A phenylalanine on one of the target's helices lay against the binder, with leucines and an isoleucine nearby and serines, threonines and glutamates around the edges. The target was a death-on-curing family toxin of a type II toxin-antitoxin system from Meiothermus sp., and the binder was a 71-residue helical minibinder.

Target sequence: MPSPNSKEKYWYRYRGYQYPTVAYVEILHEAVIKEAGGLPGIKDQGLLDSAMHAPVRAVGGEDLYPTFFAKVAALGYFIARNHPFADGNKRTSFAVMADVLEKNGYYLQWEVSTATLIMPLLAAGHLEISGLRFALLHGCDLDTADDSL

Starting binder: MKYFSFRASSRSPSEALFELFFLGQSAARKISSPEERRELFRDFSREARRRFPGHPALDFIIERLRRIVLP

Co-folded model of the target and the binder:
Amino acid sequence: MPSPNSKEKYWYRYRGYQYPTVAYVEILHEAVIKEAGGLPGIKDQGLLDSAMHAPVRAVGGEDLYPTFFAKVAALGYFIARNHPFADGNKRTSFAVMADVLEKNGYYLQWEVSTATLIMPLLAAGHLEISGLRFALLHGCDLDTADDSL
Amino acid sequence: MKYFSFRASSRSPSEALFELFFLGQSAARKISSPEERRELFRDFSREARRRFPGHPALDFIIERLRRIVLP
Repeated sequence: MPSPNSKEKYWYRYRGYQYPTVAYVEILHEAVIKEAGGLPGIKDQGLLDSAMHAPVRAVGGEDLYPTFFAKVAALGYFIARNHPFADGNKRTSFAVMADVLEKNGYYLQWEVSTATLIMPLLAAGHLEISGLRFALLHGCDLDTADDSL
Repeated sequence: MKYFSFRASSRSPSEALFELFFLGQSAARKISSPEERRELFRDFSREARRRFPGHPALDFIIERLRRIVLP
């Protein structure tokens, strides 16, 4: 018998943090397209499912992305890099990272000049997950040398 | 030199480059003199090219700081 808990429809808990489901990011993408324009819809469901699985992806029983900020960076990276949506992948990537951070009590305060630099670099493959994690820590006014985050 | 002294770090090249960018962005908020802004940008460009030759984000980051500092 499945749980009727509506909280699980959009967010799930894993290792002390909350992460968005595919259903959540689909709604977020619809809002991104409504506001900014572009083609609606998912281009590749497998790529979307894979990107949204990143926070819990494990190899040999160990998380591939071991910290909260690494997991958020992986979410944003795979959406921006692998283009699971028809359009709006960069904007959706930014929005989901901001929403995950806010859901967990962090506030991403990138200037527009920072956001408009980082997102194209991700999409072009010029910024890896560790660099994005660093930029997220900096944008939340956190110690970028703290390996536990 | 004045704005971008090297700090030894175990950071990856990308982290160090973004650290330099954020320092440049912060310095730009404090400077209104056109001459100081030109100096800031020259110092940033020289240091970024010296430390991160061939980094795929290098040219993008230099151009972005130029637009912030020398609008």

All structures, and all verdicts on whether binding rose, fell or held steady, came from computation rather than measurement.

That phenylalanine, Phe134, met Arg11, Glu15, Phe18, Glu19 and Phe22 of the binder, in and just before helix 1. The binder's helix 3 lay along target Ser113, Leu117 and Leu121. Each design was made from, and compared with, the best so far, called the template. Below, residues numbered up to 71 are the binder's, and those from 110 upward are the target's.

## Design 1

R11D sharply decreased predicted affinity. In its loop, Arg11 had rested on target Phe134 and hydrogen-bonded to Thr144, whereas the aspartate variant could not be placed reliably. A short acidic side chain may have suited this partly aromatic spot poorly. The starting binder remained the template.

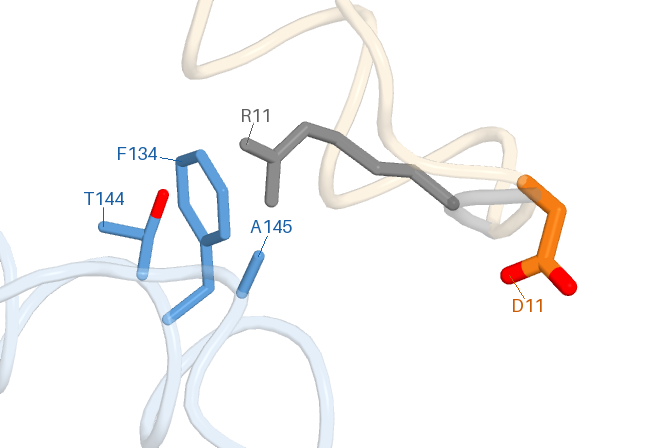
R11D beside target Phe134, Thr144 and Ala145, with the old side chain gray, the new one orange and target residues blue. Here and below, any dashes link polar atoms that lie close in one sampled model; the discussion ignores those that don't recur across predictions.

## Design 2

With F18M/E19K, predicted binding was improved, and this became the template. In helix 1, Met18 kept the phenylalanine's contacts with target Leu117, Ile118, Leu127 and Phe134 but gave up Leu121. Lys19 lay against Phe134, as the glutamate had. Binder Ser12 gained a hydrogen bond to Ser130, while Gln25 and Arg64 lost some of theirs. Flexible methionine may have fitted the hydrophobic patch more easily, or lysine may have suited the aromatic ring, but the two effects could not be separated.

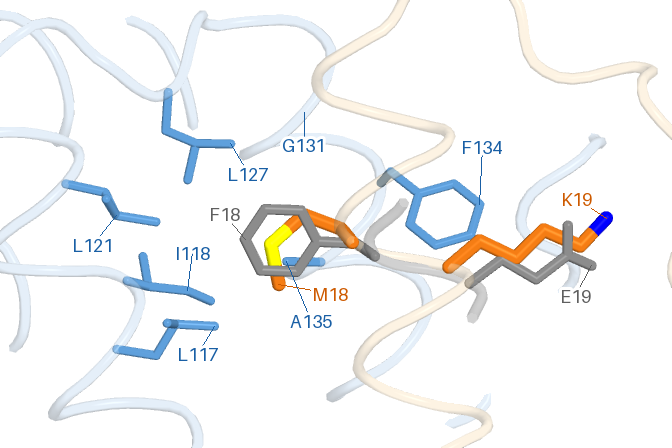
F18M/E19K with target Leu117, Ile118, Leu121, Leu127 and Phe134.

## Design 3

R64K increased predicted affinity and was carried forward. In the template, Arg64 of helix 3 only leaned on target Leu117. Lysine kept that contact and added both packing and a hydrogen bond with Thr116, suggesting that its smaller head reached the hydroxyl more readily. An unfavorable approach between binder Arg11 and target Arg133 also disappeared.

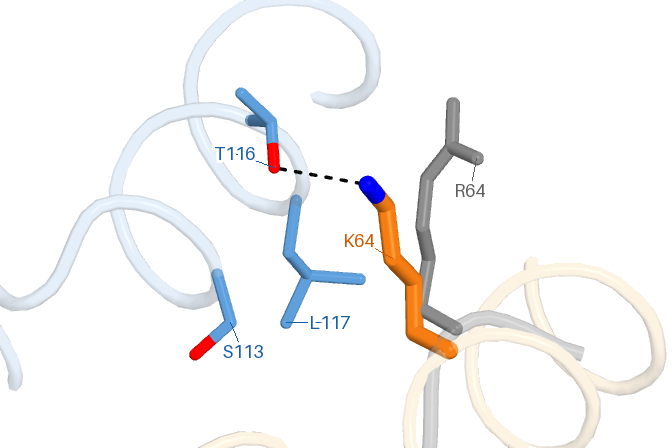
R64K with target Ser113, Thr116 and Leu117.

## Design 4

S14R/Q25L/F60T was far inferior by the score and was dropped. Ser14 had hydrogen-bonded to the backbone of target Glu128, Gln25 to Ser113 and Thr114, and Phe60 had covered Leu117, Pro120 and Leu121. No dependable binding mode emerged for the variant. Arginine could have crowded the target loop, and leucine could not supply glutamine's hydrogen bonds, but neither explanation was tested alone.

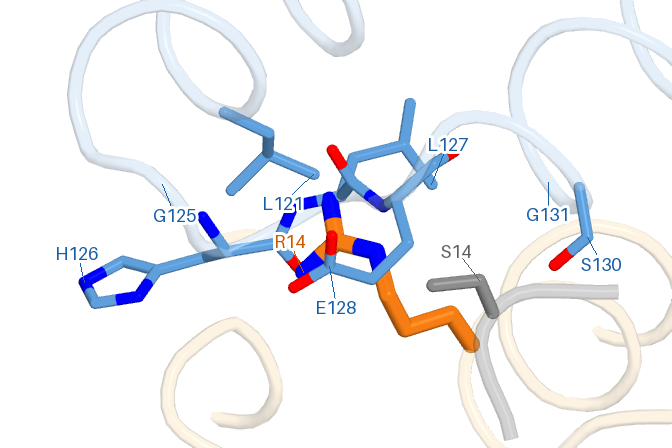
S14R, overlaid on the template's pose, near target His126, Leu127, Glu128 and Ser130.

## Design 5

Predicted binding was greatly reduced by E15P/K19R/R29E, so the template stood. Glu15 had touched target Ser130 and Phe134, Lys19 had touched Phe134, and Arg29 had formed a salt bridge with Glu111. The variant's position was uncertain. Proline may have disturbed helix 1, and the reversal at 29 would have set one acid against another.

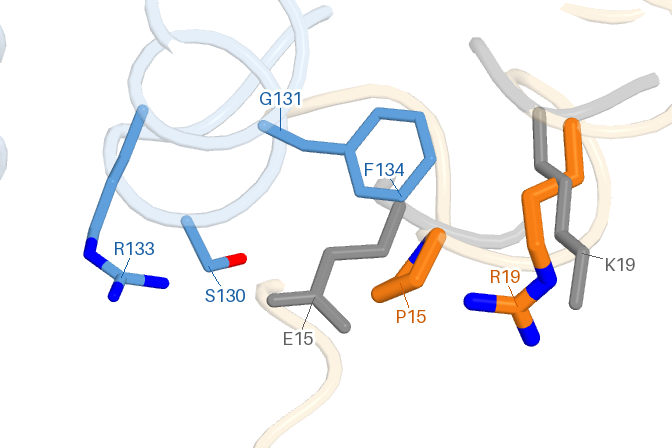
E15P/K19R, overlaid on the template's pose, near target Ser130, Arg133 and Phe134.

## Design 6

Q25E alone caused a large decrease in predicted affinity and was not kept. Glutamate preserved the glutamine's hydrogen bonds to target Ser113 and Thr114, and the only contact lost was the packing of binder Lys64 on Thr116. A negative charge near Glu111 may have contributed, but the contacts did not explain so large a drop.

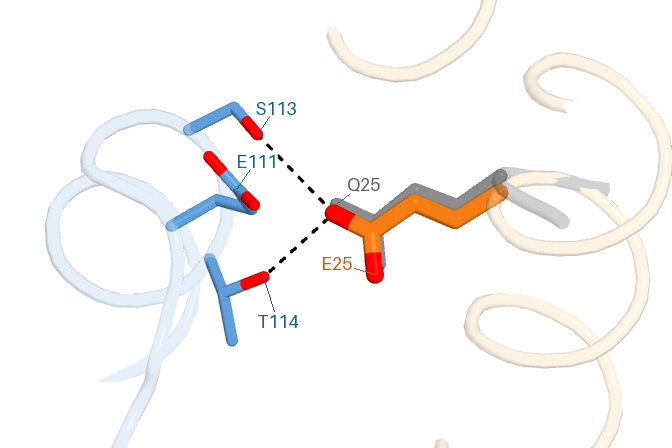
Q25E with target Glu111, Ser113 and Thr114.

## Design 7

R11L/S14D/D43E was superior by the score and became the template. Leu11 gave up the salt bridge that arginine had by then formed with target Asp147, and only grazed Phe134. Asp14, near the start of helix 1, kept the hydrogen bond to the Glu128 backbone and added packing on Leu127. Position 43 in helix 2 made no lasting target contact either way. Aspartate often stabilizes the beginning of a helix, which may have helped, although its contribution was not isolated. Arg11 was evidently dispensable, so Design 1 probably reflected the aspartate more than the missing arginine.

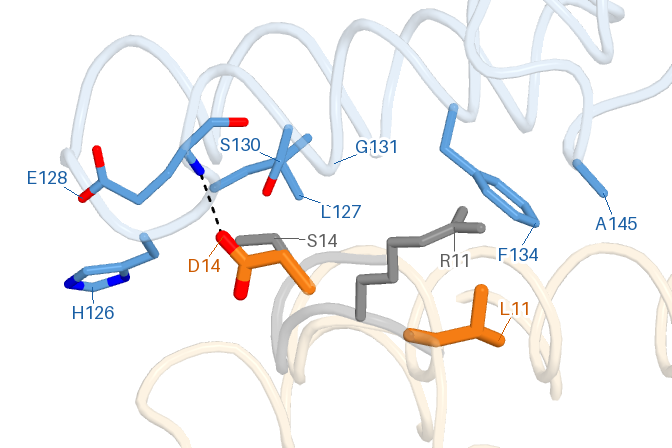
R11L/S14D with target Leu127, Glu128, Ser130 and Phe134.

## Design 8

Predicted affinity increased with S12T/F60A/I61V, and all three replacements were carried forward. Thr12 kept the loop's hydrogen bond to target Ser130, and Val61 stayed on Leu117. Ala60 merely brushed Leu117 and Leu121, where phenylalanine had packed against both and against Pro120. Meanwhile, binder Pro56 gained a backbone hydrogen bond to His126, Ala57 came against the same histidine, and Gln25 regained its bond to Glu111, although Met18 left Leu117. Smaller side chains may have let helix 3 settle closer to the target loop.

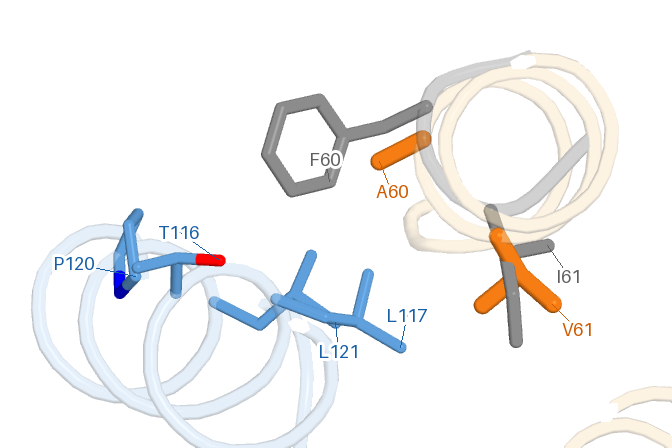
F60A/I61V with target Thr116, Leu117, Pro120 and Leu121.

## Design 9

F22L/S45E/I68V left predicted binding essentially unchanged, and the template was retained. Phe22 had spanned target Thr114, Phe134, Ala135 and His138, while leucine reached only Phe134 and His138. Val68 had little of the isoleucine's contact with Ser113, and position 45 in helix 2 stayed off the interface. Binder Met18 also lost Phe134, and Gln25 its bond to Glu111. The thinner interface cost surprisingly little, perhaps because position 22 remained hydrophobic.

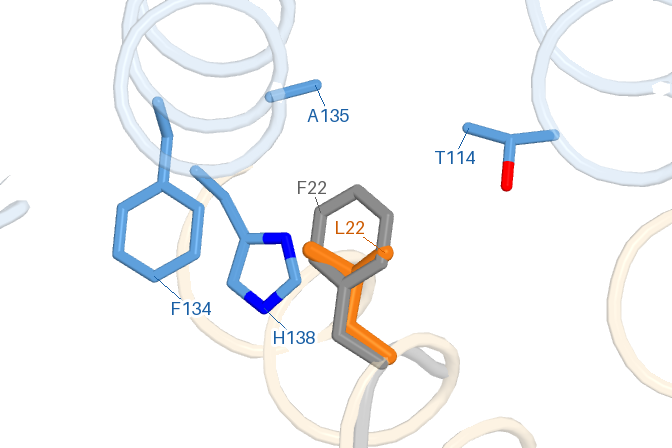
F22L with target Thr114, Phe134, Ala135 and His138.

## Design 10

For K19L/F22Y/P56I, predicted binding was reduced, and the design was set aside. Leu19 still met target Phe134. Tyr22 kept the phenylalanine's packing and added hydrogen bonds to Trp110 and the Ala135 backbone. Ile56 touched His126 but lacked the proline's backbone hydrogen bond, and binder Ala57 lost that histidine, while Gln25 no longer packed on Glu111. The looser hold on His126, or the cost of burying a hydroxyl, may have outweighed the new bonds.

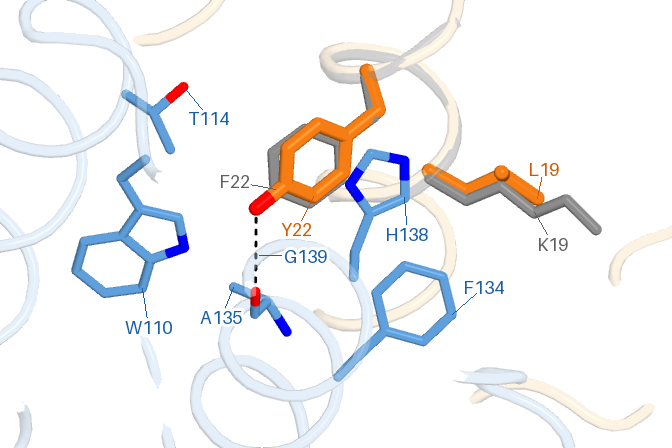
K19L/F22Y with target Trp110, Thr114, Phe134, Ala135 and His138.

## Design 11

D14S/E15D/A57E brought a steep decrease in predicted affinity and was discarded. Asp14 had engaged target Leu127 and Glu128, Glu15 had reached Ser130 and Phe134, and Ala57 had sat against Leu121 and His126. The variant found no trustworthy pose. Serine had served at 14 in earlier templates, so suspicion fell more on the shortened acid at 15 or the bulky, charged replacement at 57.

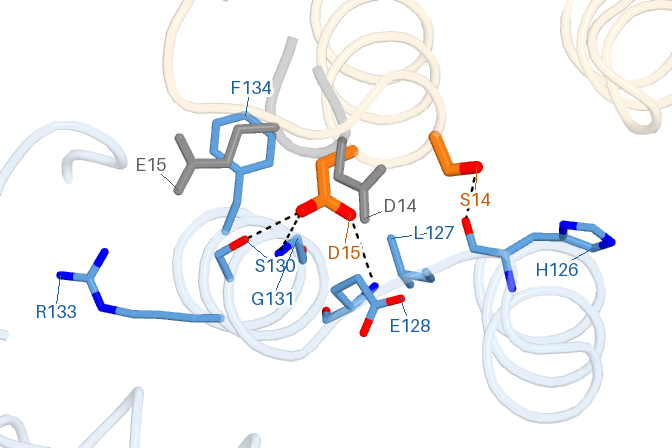
D14S/E15D, overlaid on the template's pose, near target Leu127, Glu128, Ser130 and Phe134.

## Design 12

By the score, E15H/Q25W/A60M was greatly inferior, and the template stayed. The replacements removed Glu15 from target Ser130 and Phe134, took Gln25 from Glu111, Ser113 and Thr114, and enlarged the lightly touching Ala60. How the variant would sit was unresolved. Tryptophan seemed a poor match for the polar cluster at 25, whereas bulk alone at 60 was a weaker explanation, since phenylalanine had once fitted there.

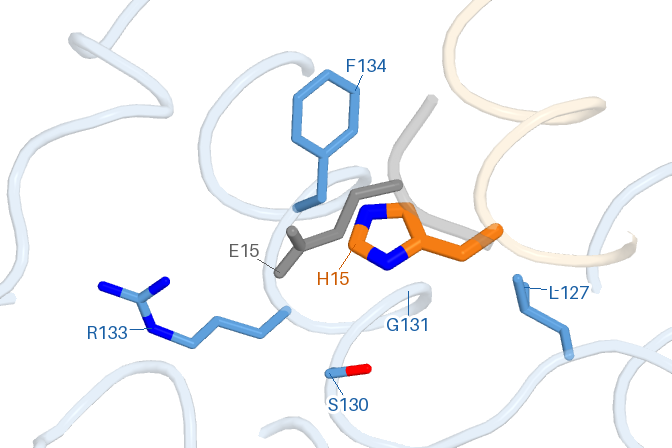
E15H near target Ser130, Arg133 and Phe134.

## Design 13

Predicted affinity was about the same with Q25E/S45E, which was not adopted. Glu25 held target Ser113 and Thr114 but lost the glutamine's contacts with Glu111, and binder Arg29 lost its salt bridge to that residue. Glu45 made no steady target contact. Q25E had fared much worse in Design 6, so its effect apparently depended on the template or the accompanying replacement. The contacts did not reveal why.

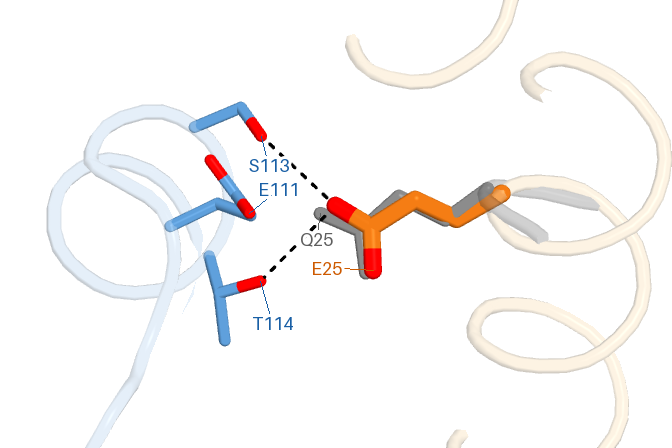
Q25E with target Glu111, Ser113 and Thr114.

## Design 14

F22D/R29Y strongly reduced predicted binding and was rejected. Asp22 touched only target His138, abandoning Thr114, Phe134 and Ala135. Tyr29 lay against Glu111 in place of the arginine's salt bridge, and binder Gln25 lost its hydrogen bond there. Design 13 had shed both links to Glu111 with no net penalty, so the likelier cause was a short, charged side chain in the largely nonpolar site at 22.

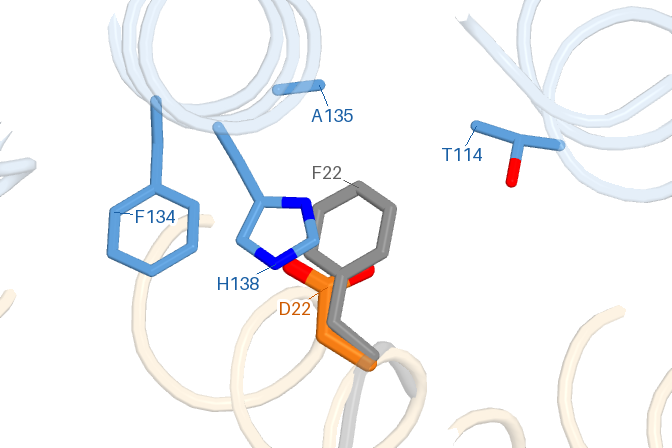
F22D with target Thr114, Phe134, Ala135 and His138.

## Design 15

Predicted affinity decreased markedly with E15R/M18Q/K19E, leaving the template in place. All three original residues had bordered target Phe134, and Met18 had also reached Ile118 and Leu127. No convincing complex was obtained. Glutamine would have brought a polar amide into that hydrophobic patch, and Arg15 a like charge near target Arg133. Glu19 was less suspect, having been present in the starting binder.

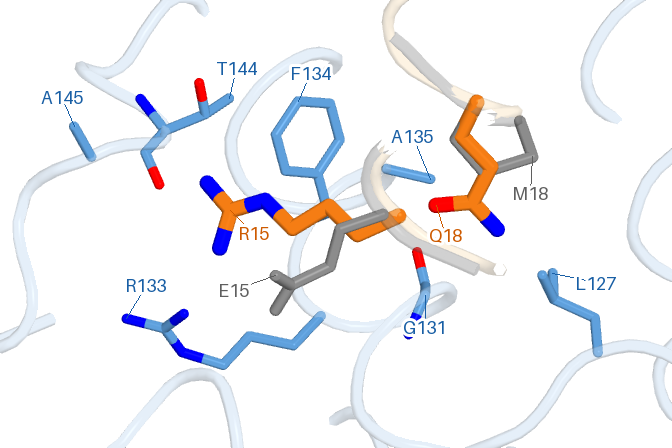
E15R/M18Q, overlaid on the template's pose, near target Leu127, Arg133 and Phe134.

## Design 16

M1S/A27M made no appreciable difference to predicted binding and was not carried forward. Neither the binder's first residue nor position 27 in helix 1 had a persistent target contact before or after, which probably accounted for the indifference.

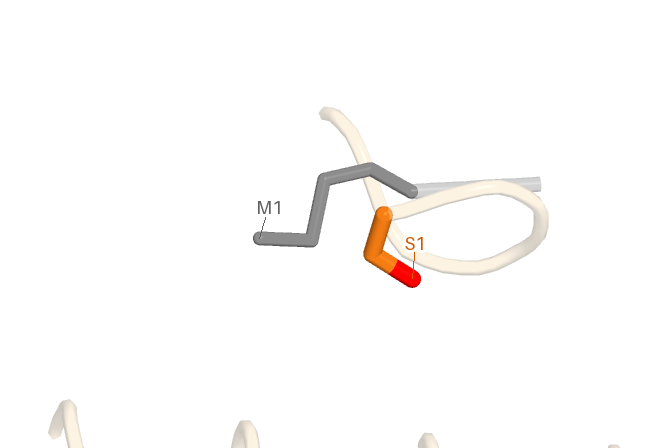
M1S, with no target residue near enough to be drawn.

## Design 17

D14N/F22Y/K64E proved far inferior by the score and was not kept. Asn14 preserved the aspartate's contacts with target Leu127 and Glu128. Tyr22 again bonded to Trp110 and the Ala135 backbone, but this time lost Phe134. Glu64 packed along Ser113, Thr116 and Leu117 without the lysine's hydrogen bond to Thr116. Binder Gln25 also lost Glu111 and Ala57 lost His126, although Met18 regained Leu117. These scattered changes suggested a shifted interface, with no single replacement clearly responsible.

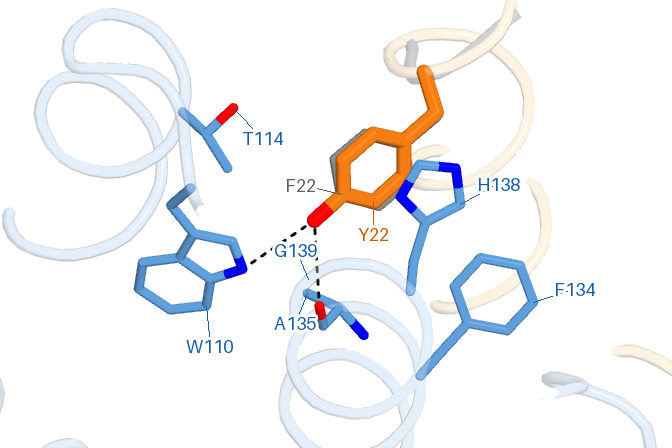
F22Y with target Trp110, Thr114, Phe134, Ala135 and His138.

## The resulting binder

The best binder overall was Design 8, which carried R11L/S12T/S14D/F18M/E19K/D43E/F60A/I61V/R64K. Its predicted binding was greatly improved over the start, and its interface was modelled with confidence.

Final sequence: MKYFSFRASSLTPDEALMKLFFLGQSAARKISSPEERRELFREFSREARRRFPGHPALDAVIEKLRRIVLP

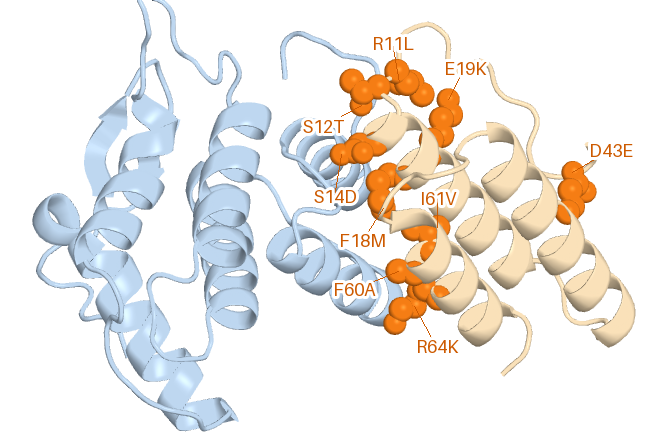
The final complex, with the target pale blue, the binder pale orange and side chains that differ from the start as orange spheres.

## What the target wanted

The predictions favored a hydrophobic center on helix 1, with Met18 against target Ile118, Leu127 and Phe134, Phe21 on Leu117, and Phe22 between Thr114, Phe134, Ala135 and His138. Leucine was tolerated at 22, and Glu15 and Lys19 flanked Phe134. On helix 3, they favored small residues at 57 and 60 and valine at 61, with Pro56 holding His126. Most of these preferences came from grouped replacements, and Phe21 was never varied.

At the rim, the favored side chains were polar: Thr12 for target Ser130, Asp14 for the Glu128 backbone, Gln25 for Glu111, Ser113 and Thr114, and Arg29 for Glu111. Lys64, bonded to Thr116, was the only gain in predicted affinity traced to a single replacement.

The predictions argued against aspartate at 11 and, depending on context, glutamate at 25. Less directly, they discouraged polar or charged residues at 18 and 22, even tyrosine at 22 despite its extra hydrogen bonds, along with nonpolar residues at 25 and acids at 57 or 64. Every design that replaced Glu15 also lost heavily in predicted binding, though always alongside other changes, so the safer choice was to keep it.